# Designing a nanobody against an Mce-associated membrane protein

A surface that mixes hydrophobic side chains with acids and amides poses a chemical problem: a binder must cover the greasy parts without leaving buried polar groups unpaired. Our target, an Mce-associated membrane protein from Intrasporangiaceae, presents such a surface across helices, strands and loops. All structures here are predicted, and every binding verdict is computed from them rather than measured.

Target sequence: MVSRYYRDSVQGLYDPAKTNPSFFEASSIGSALVDNVNALNAAKAQKARLTGETKLKSVQHVDTDLAKDLKASPPTVPVVTFLVCYDVTGVNVLDRSGKSIVPTSRKATGLRLLGVVNYEYPSPDGWRVAYVQPKADKC

Starting nanobody: EVQLVESGGGVVQPGGSLRLSCVASRIPLRYFAMAWYRQTPGNQRDWLATITPKGETYYADSVKGRFTVSRDNAKNTVYLQMNSLRPEDTALYYCRDIFGRYWGQGTLVTVSS

This is the structural model for those sequences.
């Protein structure tokens, strides 16, 4: 699921004018889905598009909690967490004229904690990236 | 950029009813497990009810049978119907995604004779 989330996050922005926001629903839910939809809307507003792919330099399993207790405070659902080192060097952002608009300040790598949840557990098809927490600007 | 707005609070007599609303802009709430909480002055927030993306509902024992959580996907709104209100239900009421990090301002419910 982690690899698909990062692939979809870029591929969904290859032609933003033609992308339905539902494209991201296969790999994301919750705030992670909102992040993808916001990026799509920003690309549409700027008349920009992406090319390339995000590279995953490492994916480290951090924790698994399969408890489902919706009466807890806070309520819980099955969650698997990963620490992900991603590399966006291969991702380009093009304006409507095809000129690159990638900021010179863009960090090439970053470290994120991803929560992958399953509201439909134990169905294997129910896993989605639900949230992403920035951890560092470098791996 | 994501904003959840609680509304529908007010002053009501014991035994009365209120319906609270939780509205979001720019996010489809149908993809979230949304929960209602309340807080009295000087206390922690208490969980009240949850509605899952599939529409399953769960309730704290203190409100079961009196409160009903529901969702209207067309209006992108989550509701809390509160019936048979009691003075101890007086609190500030919040909605939030169960994985959320942020609280809104809430909506105040006062139950007094």

Numbering runs sequentially along each chain and follows no antibody scheme. The starting design is our first current lead. Its CDR1 lies along the target's Glu25 to Val34 stretch, CDR2 meets target Leu70, Tyr119 and Glu120, and CDR3 reaches a hydrophobic patch around target Val77 and Val117.

1. The mutant changes Tyr31 to Gly and Asp97 to Glu, and predicted binding weakens relative to the current lead. In CDR1, Tyr31 hydrogen-bonds to target Glu25 and covers target Ile29 and Leu33, which glycine has no side chain to do. Asp97, in CDR3, has no stable contact. The mutant cannot be placed reliably on the target, so the lost cover is only a plausible cause.

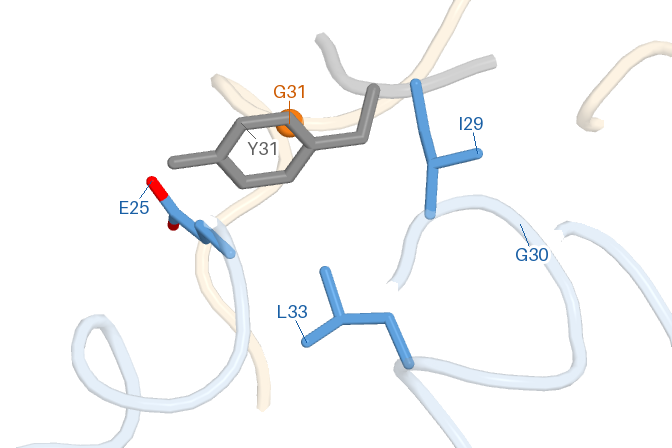
Tyr31 to Gly beside target Glu25, Ile29, Gly30 and Leu33, with the old side chain gray, the new one orange and the target blue. In every panel, a dashed line is a polar contact in that particular model; the description keeps to bonds found in a majority of the models.

2. Carrying Pro28 to Gly and Ile98 to Thr, the binder is expected to attach far less firmly. Pro28 in CDR1 has no lasting contact, while Ile98 in CDR3 rests against target Pro75. Glycine may loosen the loop, and threonine offers less hydrocarbon, but the mutant's position is too uncertain to check either idea.

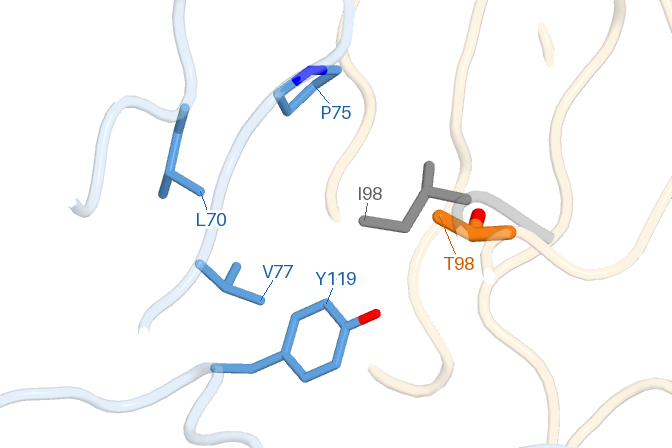
Ile98 to Thr, with target Leu70, Pro75, Val77 and Tyr119.

3. Changing Tyr58 to Arg and Ile98 to Gln reads as a predicted loss for binding. Tyr58 in CDR2 lies against target Leu70, and Ile98 against target Pro75. Both nonpolar contacts are handed to flexible, polar side chains, probably a poor match, although no dependable complex emerges.

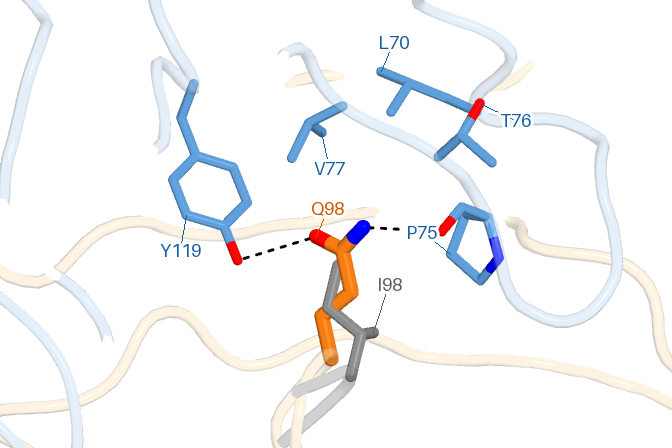
Ile98 to Gln near target Leu70, Pro75, Thr76, Val77 and Tyr119.

4. With Phe32 to Leu and Phe99 to Leu, computed binding comes out weaker than for the current lead. Phe32 in CDR1 covers target Gly30, Ser31 and Val34, and Phe99 in CDR3 meets target Val77, Val79, Val117 and Tyr131. The binding mode becomes unclear. Leucine keeps the hydrophobicity but not the flat ring, so shape may matter at one site or both.

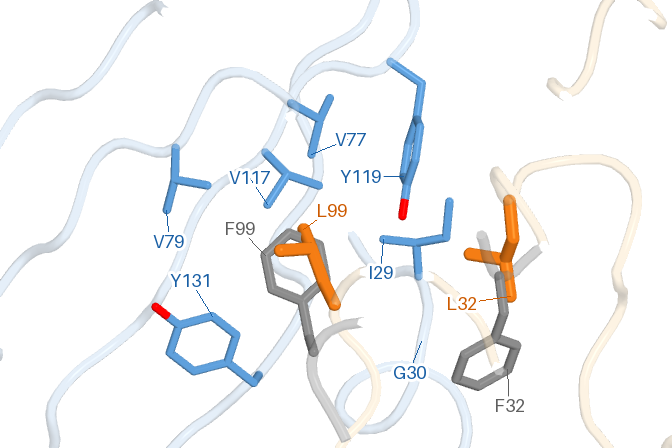
Phe32 to Leu and Phe99 to Leu among target Ile29, Gly30, Val77, Val117, Tyr119 and Tyr131.

5. The Arg30 to Lys, Asp97 to Tyr mutant is predicted to lose much of its affinity. Arg30 in CDR1 only grazes target Glu25, and Asp97 has no regular partner. The old contacts do not explain so large a loss, and the new ones cannot be determined.

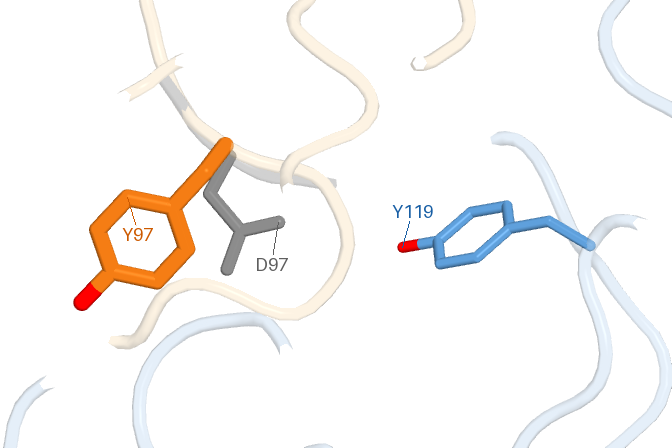
Asp97 to Tyr near target Tyr119, with the mutant laid onto the earlier design's pose.

6. The changes are Arg30 to Glu and Arg101 to Leu, and modelled binding weakens. The first puts an acid near target Glu25, where repulsion is possible. The second removes a CDR3 charge that has no consistent target contact. With the placement unresolved, we cannot divide the blame.

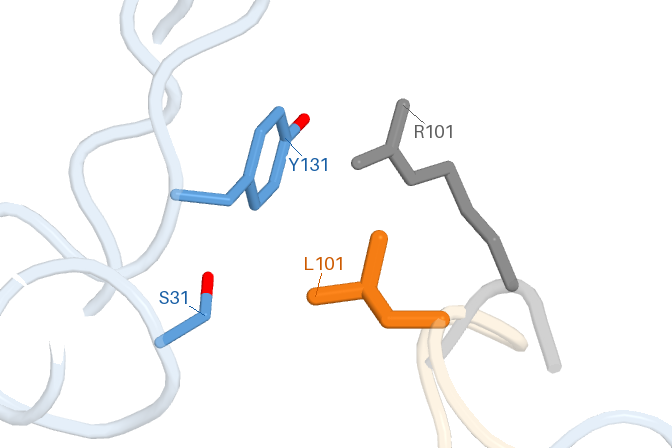
Arg101 to Leu, with target Ser31 and Tyr131.

7. Carrying Thr50 to Asn and Tyr58 to Phe, the binder should attach far less firmly, by prediction. Thr50 in CDR2 brushes target Leu70 and Pro75, which offer little to an amide. Phenylalanine retains the ring that meets target Leu70 and drops only the hydroxyl. No trustworthy complex results, and these modest contacts leave the size of the loss unexplained.

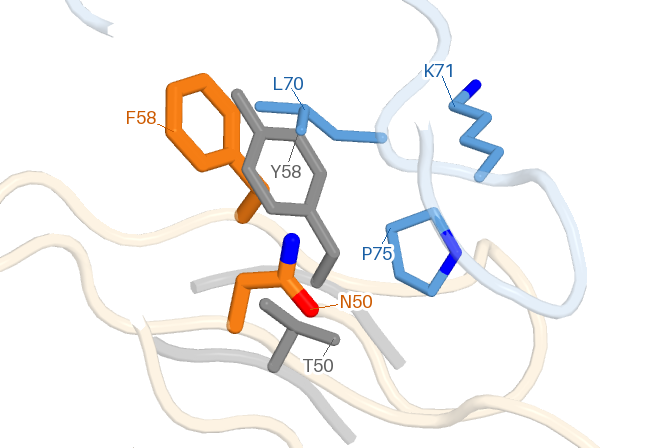
Thr50 to Asn and Tyr58 to Phe beside target Leu70, Lys71 and Pro75.

8. Glu56 to Pro with Phe99 to Val amounts to a computed loss for binding. Glu56 in CDR2 has no persistent contact, though proline could constrain its loop. Valine may leave the patch around target Val77 and Val117 underfilled when nothing else covers it. Both ideas are inferences, since the mutant finds no convincing position.

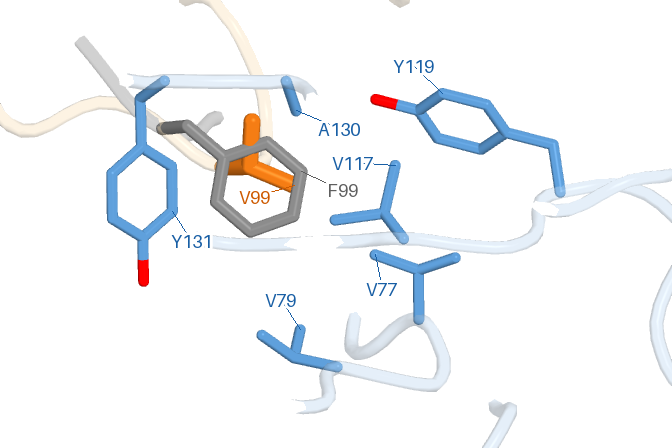
Phe99 to Val facing target Val77, Val79, Val117, Tyr119, Ala130 and Tyr131.

9. With Ile98 to Tyr and Arg101 to Gln, predicted binding comes out far weaker. A bulky ring replaces the branched side chain against target Pro75, while Arg101 has no steady contact to lose. The complex is poorly defined, but smaller, more polar and larger replacements for Ile98 have now all accompanied losses, suggesting a closely fitted position.

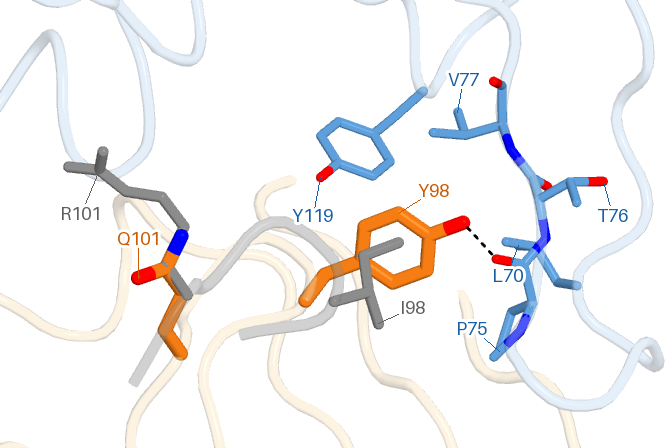
Ile98 to Tyr and Arg101 to Gln, with target Leu70, Pro75, Thr76, Val77 and Tyr119.

10. The Tyr31 to His, Lys54 to Arg mutant is expected to lose affinity. Histidine is shorter and more polar than tyrosine, and may cover target Ile29 and Leu33 less well. Arginine preserves the CDR2 positive charge beside target Glu120 but alters its shape. The prediction does not settle where either ends up.

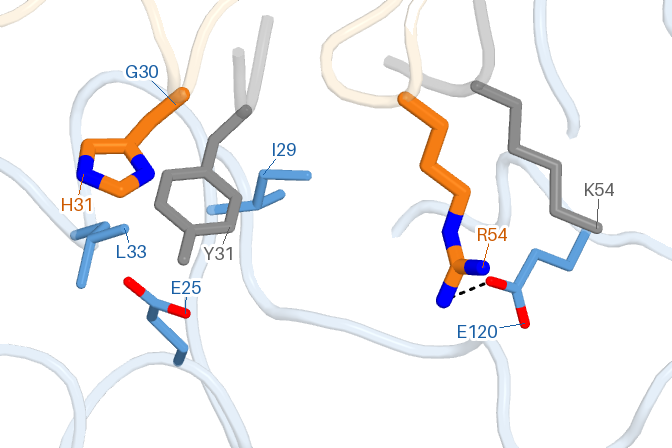
Tyr31 to His and Lys54 to Arg near target Glu25, Ile29, Leu33 and Glu120.

11. This mutant pairs Phe32 to Leu with Ile98 to Tyr, and computed binding weakens sharply. The changes affect contacts with target Gly30, Ser31, Val34 and Pro75, and no reliable arrangement is found. Both mutants containing Tyr98 suffer large losses, which casts suspicion on it without isolating it.

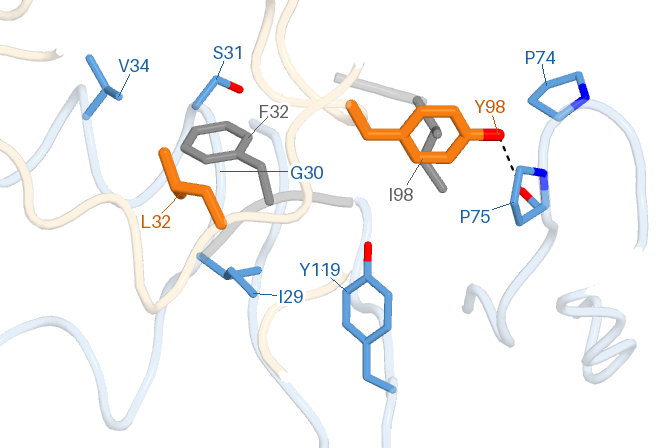
Phe32 to Leu and Ile98 to Tyr, with target Ile29, Gly30, Ser31, Val34, Pro75 and Tyr119.

12. Carrying Arg26 to Gln and Tyr31 to Leu, the binder is predicted to attach more firmly. In CDR1, Gln26 hydrogen-bonds to target Asn41, amide to amide, where arginine had no stable partner. Leu31 gives up the hydrogen bond to target Glu25 and the contact with target Leu33, but still touches target Glu25 and Ile29. Binder Phe32 trades target Ser31 and Val34 for Leu33, while binder Val2 gains contact with target Val37 and a backbone hydrogen bond to target Asn38. The gain may come from this broader resettling. Both changes enter the current lead.

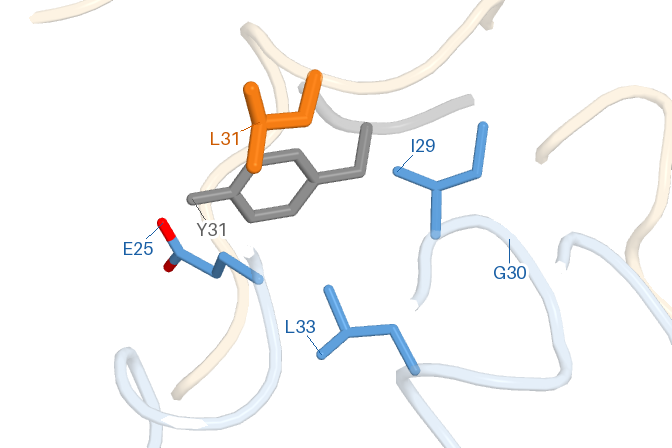
Tyr31 to Leu beside target Glu25, Ile29, Gly30 and Leu33.

13. Phe32 to Val with Tyr58 to Asn counts as a predicted loss. Phenylalanine lies against target Gly30 and Leu33, whereas valine only skims target Ile29, Gly30 and Tyr119. Asn58 keeps tyrosine's contacts with target Leu70 and Lys71. Binder Ile27 picks up target Gly30, but the new contacts of binder Val2 and Gln26 disappear. Glycine leaves room for a broad ring, so Phe32 may help seat the whole loop.

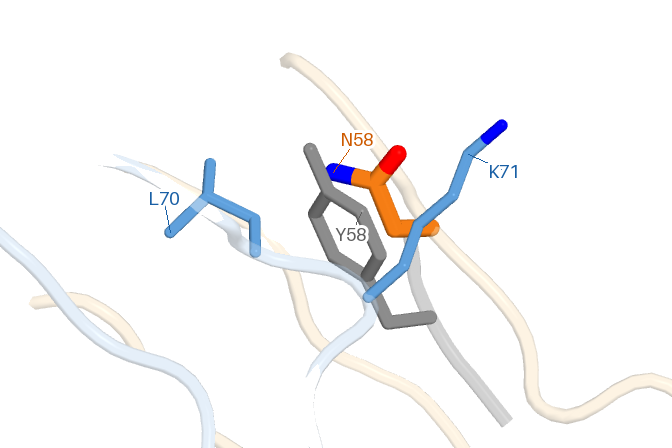
Tyr58 to Asn next to target Leu70 and Lys71.

14. With Phe99 to Leu and Arg101 to Leu, modelled binding comes out far weaker. In the current lead, Phe99 contacts target Val77, Val117, Tyr119, Ala130 and Tyr131, and its backbone hydrogen-bonds to target Ser31. Arg101 now touches target Ser31 and forms a salt bridge with target Asp35, which leucine cannot replace. The mutant has no credible placement, and either change could be responsible.

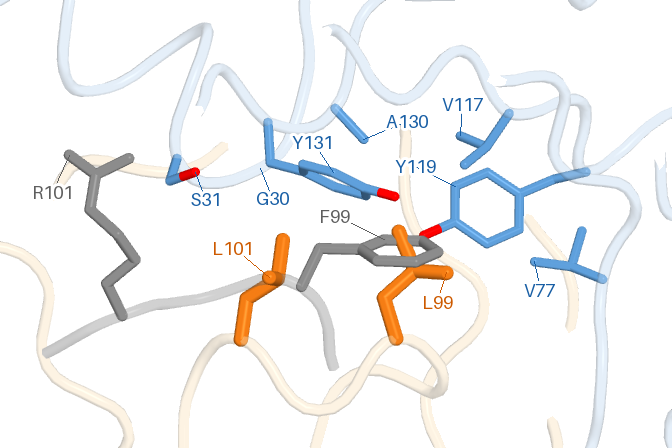
Phe99 to Leu and Arg101 to Leu among target Ser31, Val77, Val117, Tyr119 and Tyr131.

15. The Ala33 to Trp, Phe99 to Thr mutant is predicted to gain greatly in affinity. In CDR1, alanine touches only target Tyr119. Tryptophan spans target Lys68, Leu70, Pro75, Val77 and Tyr119, and hydrogen-bonds to the backbone of that tyrosine. Thr99 covers less than phenylalanine, retaining target Val117 and Tyr119, but adds a hydrogen bond to the latter. Binder Trp47, Thr50 and Tyr58 gain contacts with target Pro74 or Pro75, while binder Pro53 and Lys54 lose theirs. The indole may take over hydrophobic coverage and make a small polar residue at 99 affordable, although neither change is tested alone. Both are carried into the current lead.

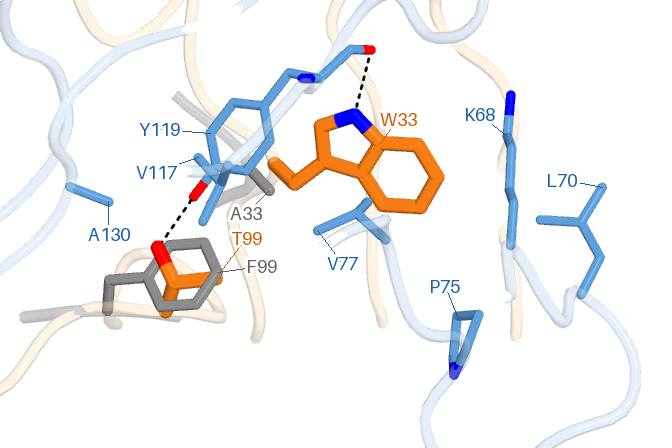
Ala33 to Trp and Phe99 to Thr, with target Lys68, Leu70, Pro75, Val77, Val117 and Tyr119.

16. The changes are Thr99 to Ser and Tyr102 to Phe, both in CDR3, and predicted binding weakens. Serine still hydrogen-bonds to target Tyr119 but, lacking the methyl group, loses target Val117. Phenylalanine keeps target Ser31 and adds Val34, but forfeits the hydrogen bond to target Asp35. Binder Val2, Ile98 and Arg101 also lose contacts. The missing methyl and the missing hydroxyl could each contribute.

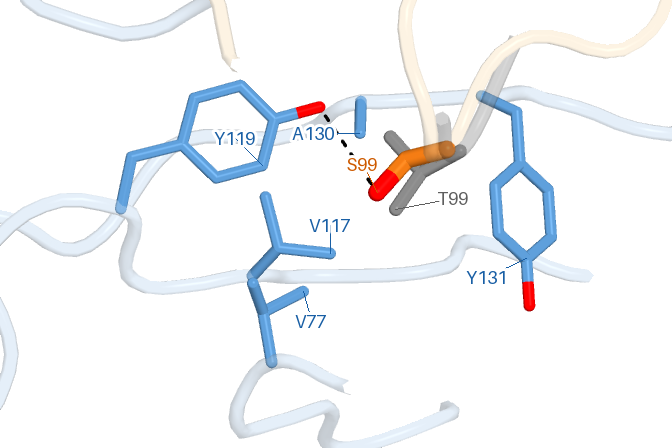
Thr99 to Ser near target Val77, Val117, Tyr119, Ala130 and Tyr131.

17. Carrying Pro28 to Gln and Arg101 to Tyr, the binder is expected to attach more firmly. Gln28 has only slight contact with target Glu25, less than proline has in the current lead. Tyr101 keeps arginine's backbone hydrogen bond to target Ser31 and its contact with target Tyr131. It trades a hydrogen bond to that tyrosine for one to target Asp35, and also lies against target Ser31. Binder Ile27 shifts from target Val34 to Val37. A ring with a polar tip plausibly suits this mixed surface, though the two changes share the credit. Both are kept.

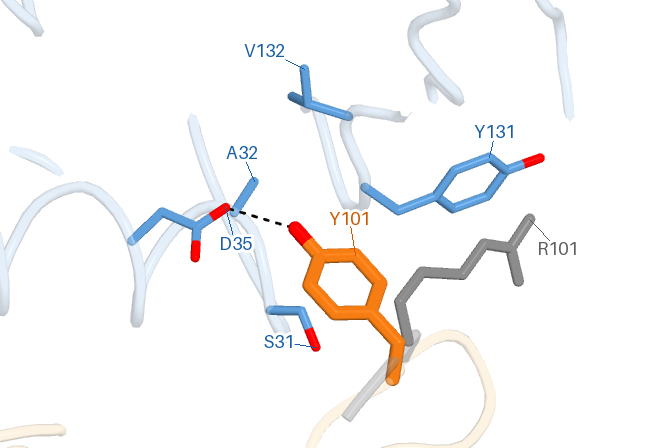
Arg101 to Tyr beside target Ser31, Ala32, Asp35, Tyr131 and Val132.

The best design overall combines Gln26, Gln28, Leu31, Trp33, Thr99 and Tyr101. Its interface is modelled with confidence, and its predicted binding is far stronger than that of the start.

Final nanobody: EVQLVESGGGVVQPGGSLRLSCVASQIQLRLFWMAWYRQTPGNQRDWLATITPKGETYYADSVKGRFTVSRDNAKNTVYLQMNSLRPEDTALYYCRDITGYYWGQGTLVTVSS

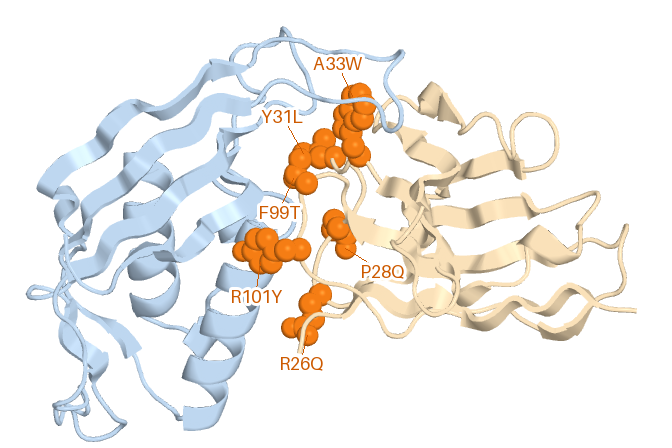
The final complex, with the target pale blue, the binder pale orange and side chains that differ from the start as orange spheres.

What does this target want? The predictions favor a large aromatic at binder position 33, spanning target Leu70, Pro75, Val77 and Tyr119, with binder Trp47, Thr50 and Tyr58 gathered around target Pro75. Alongside Trp33, they favor a small hydroxyl-bearing threonine at 99, with binder Asp97 also hydrogen-bonding to target Tyr119 and the branched Ile98 against target Val77.

On the helical side, the predictions favor hydrophobic cover from binder Val2, Ile27 and Phe32, edged by polar partners: binder Gln26 for target Asn41, Arg30 for target Glu25, and tyrosines at 101 and 102 for target Asp35. They disfavor mutants that shrink Phe32, replace Ile98 or Tyr58, shrink Phe99 without Trp33, or leave position 101 or 102 without a polar tip. Because every change comes in a pair, these preferences are firmer for the combinations than for any single residue.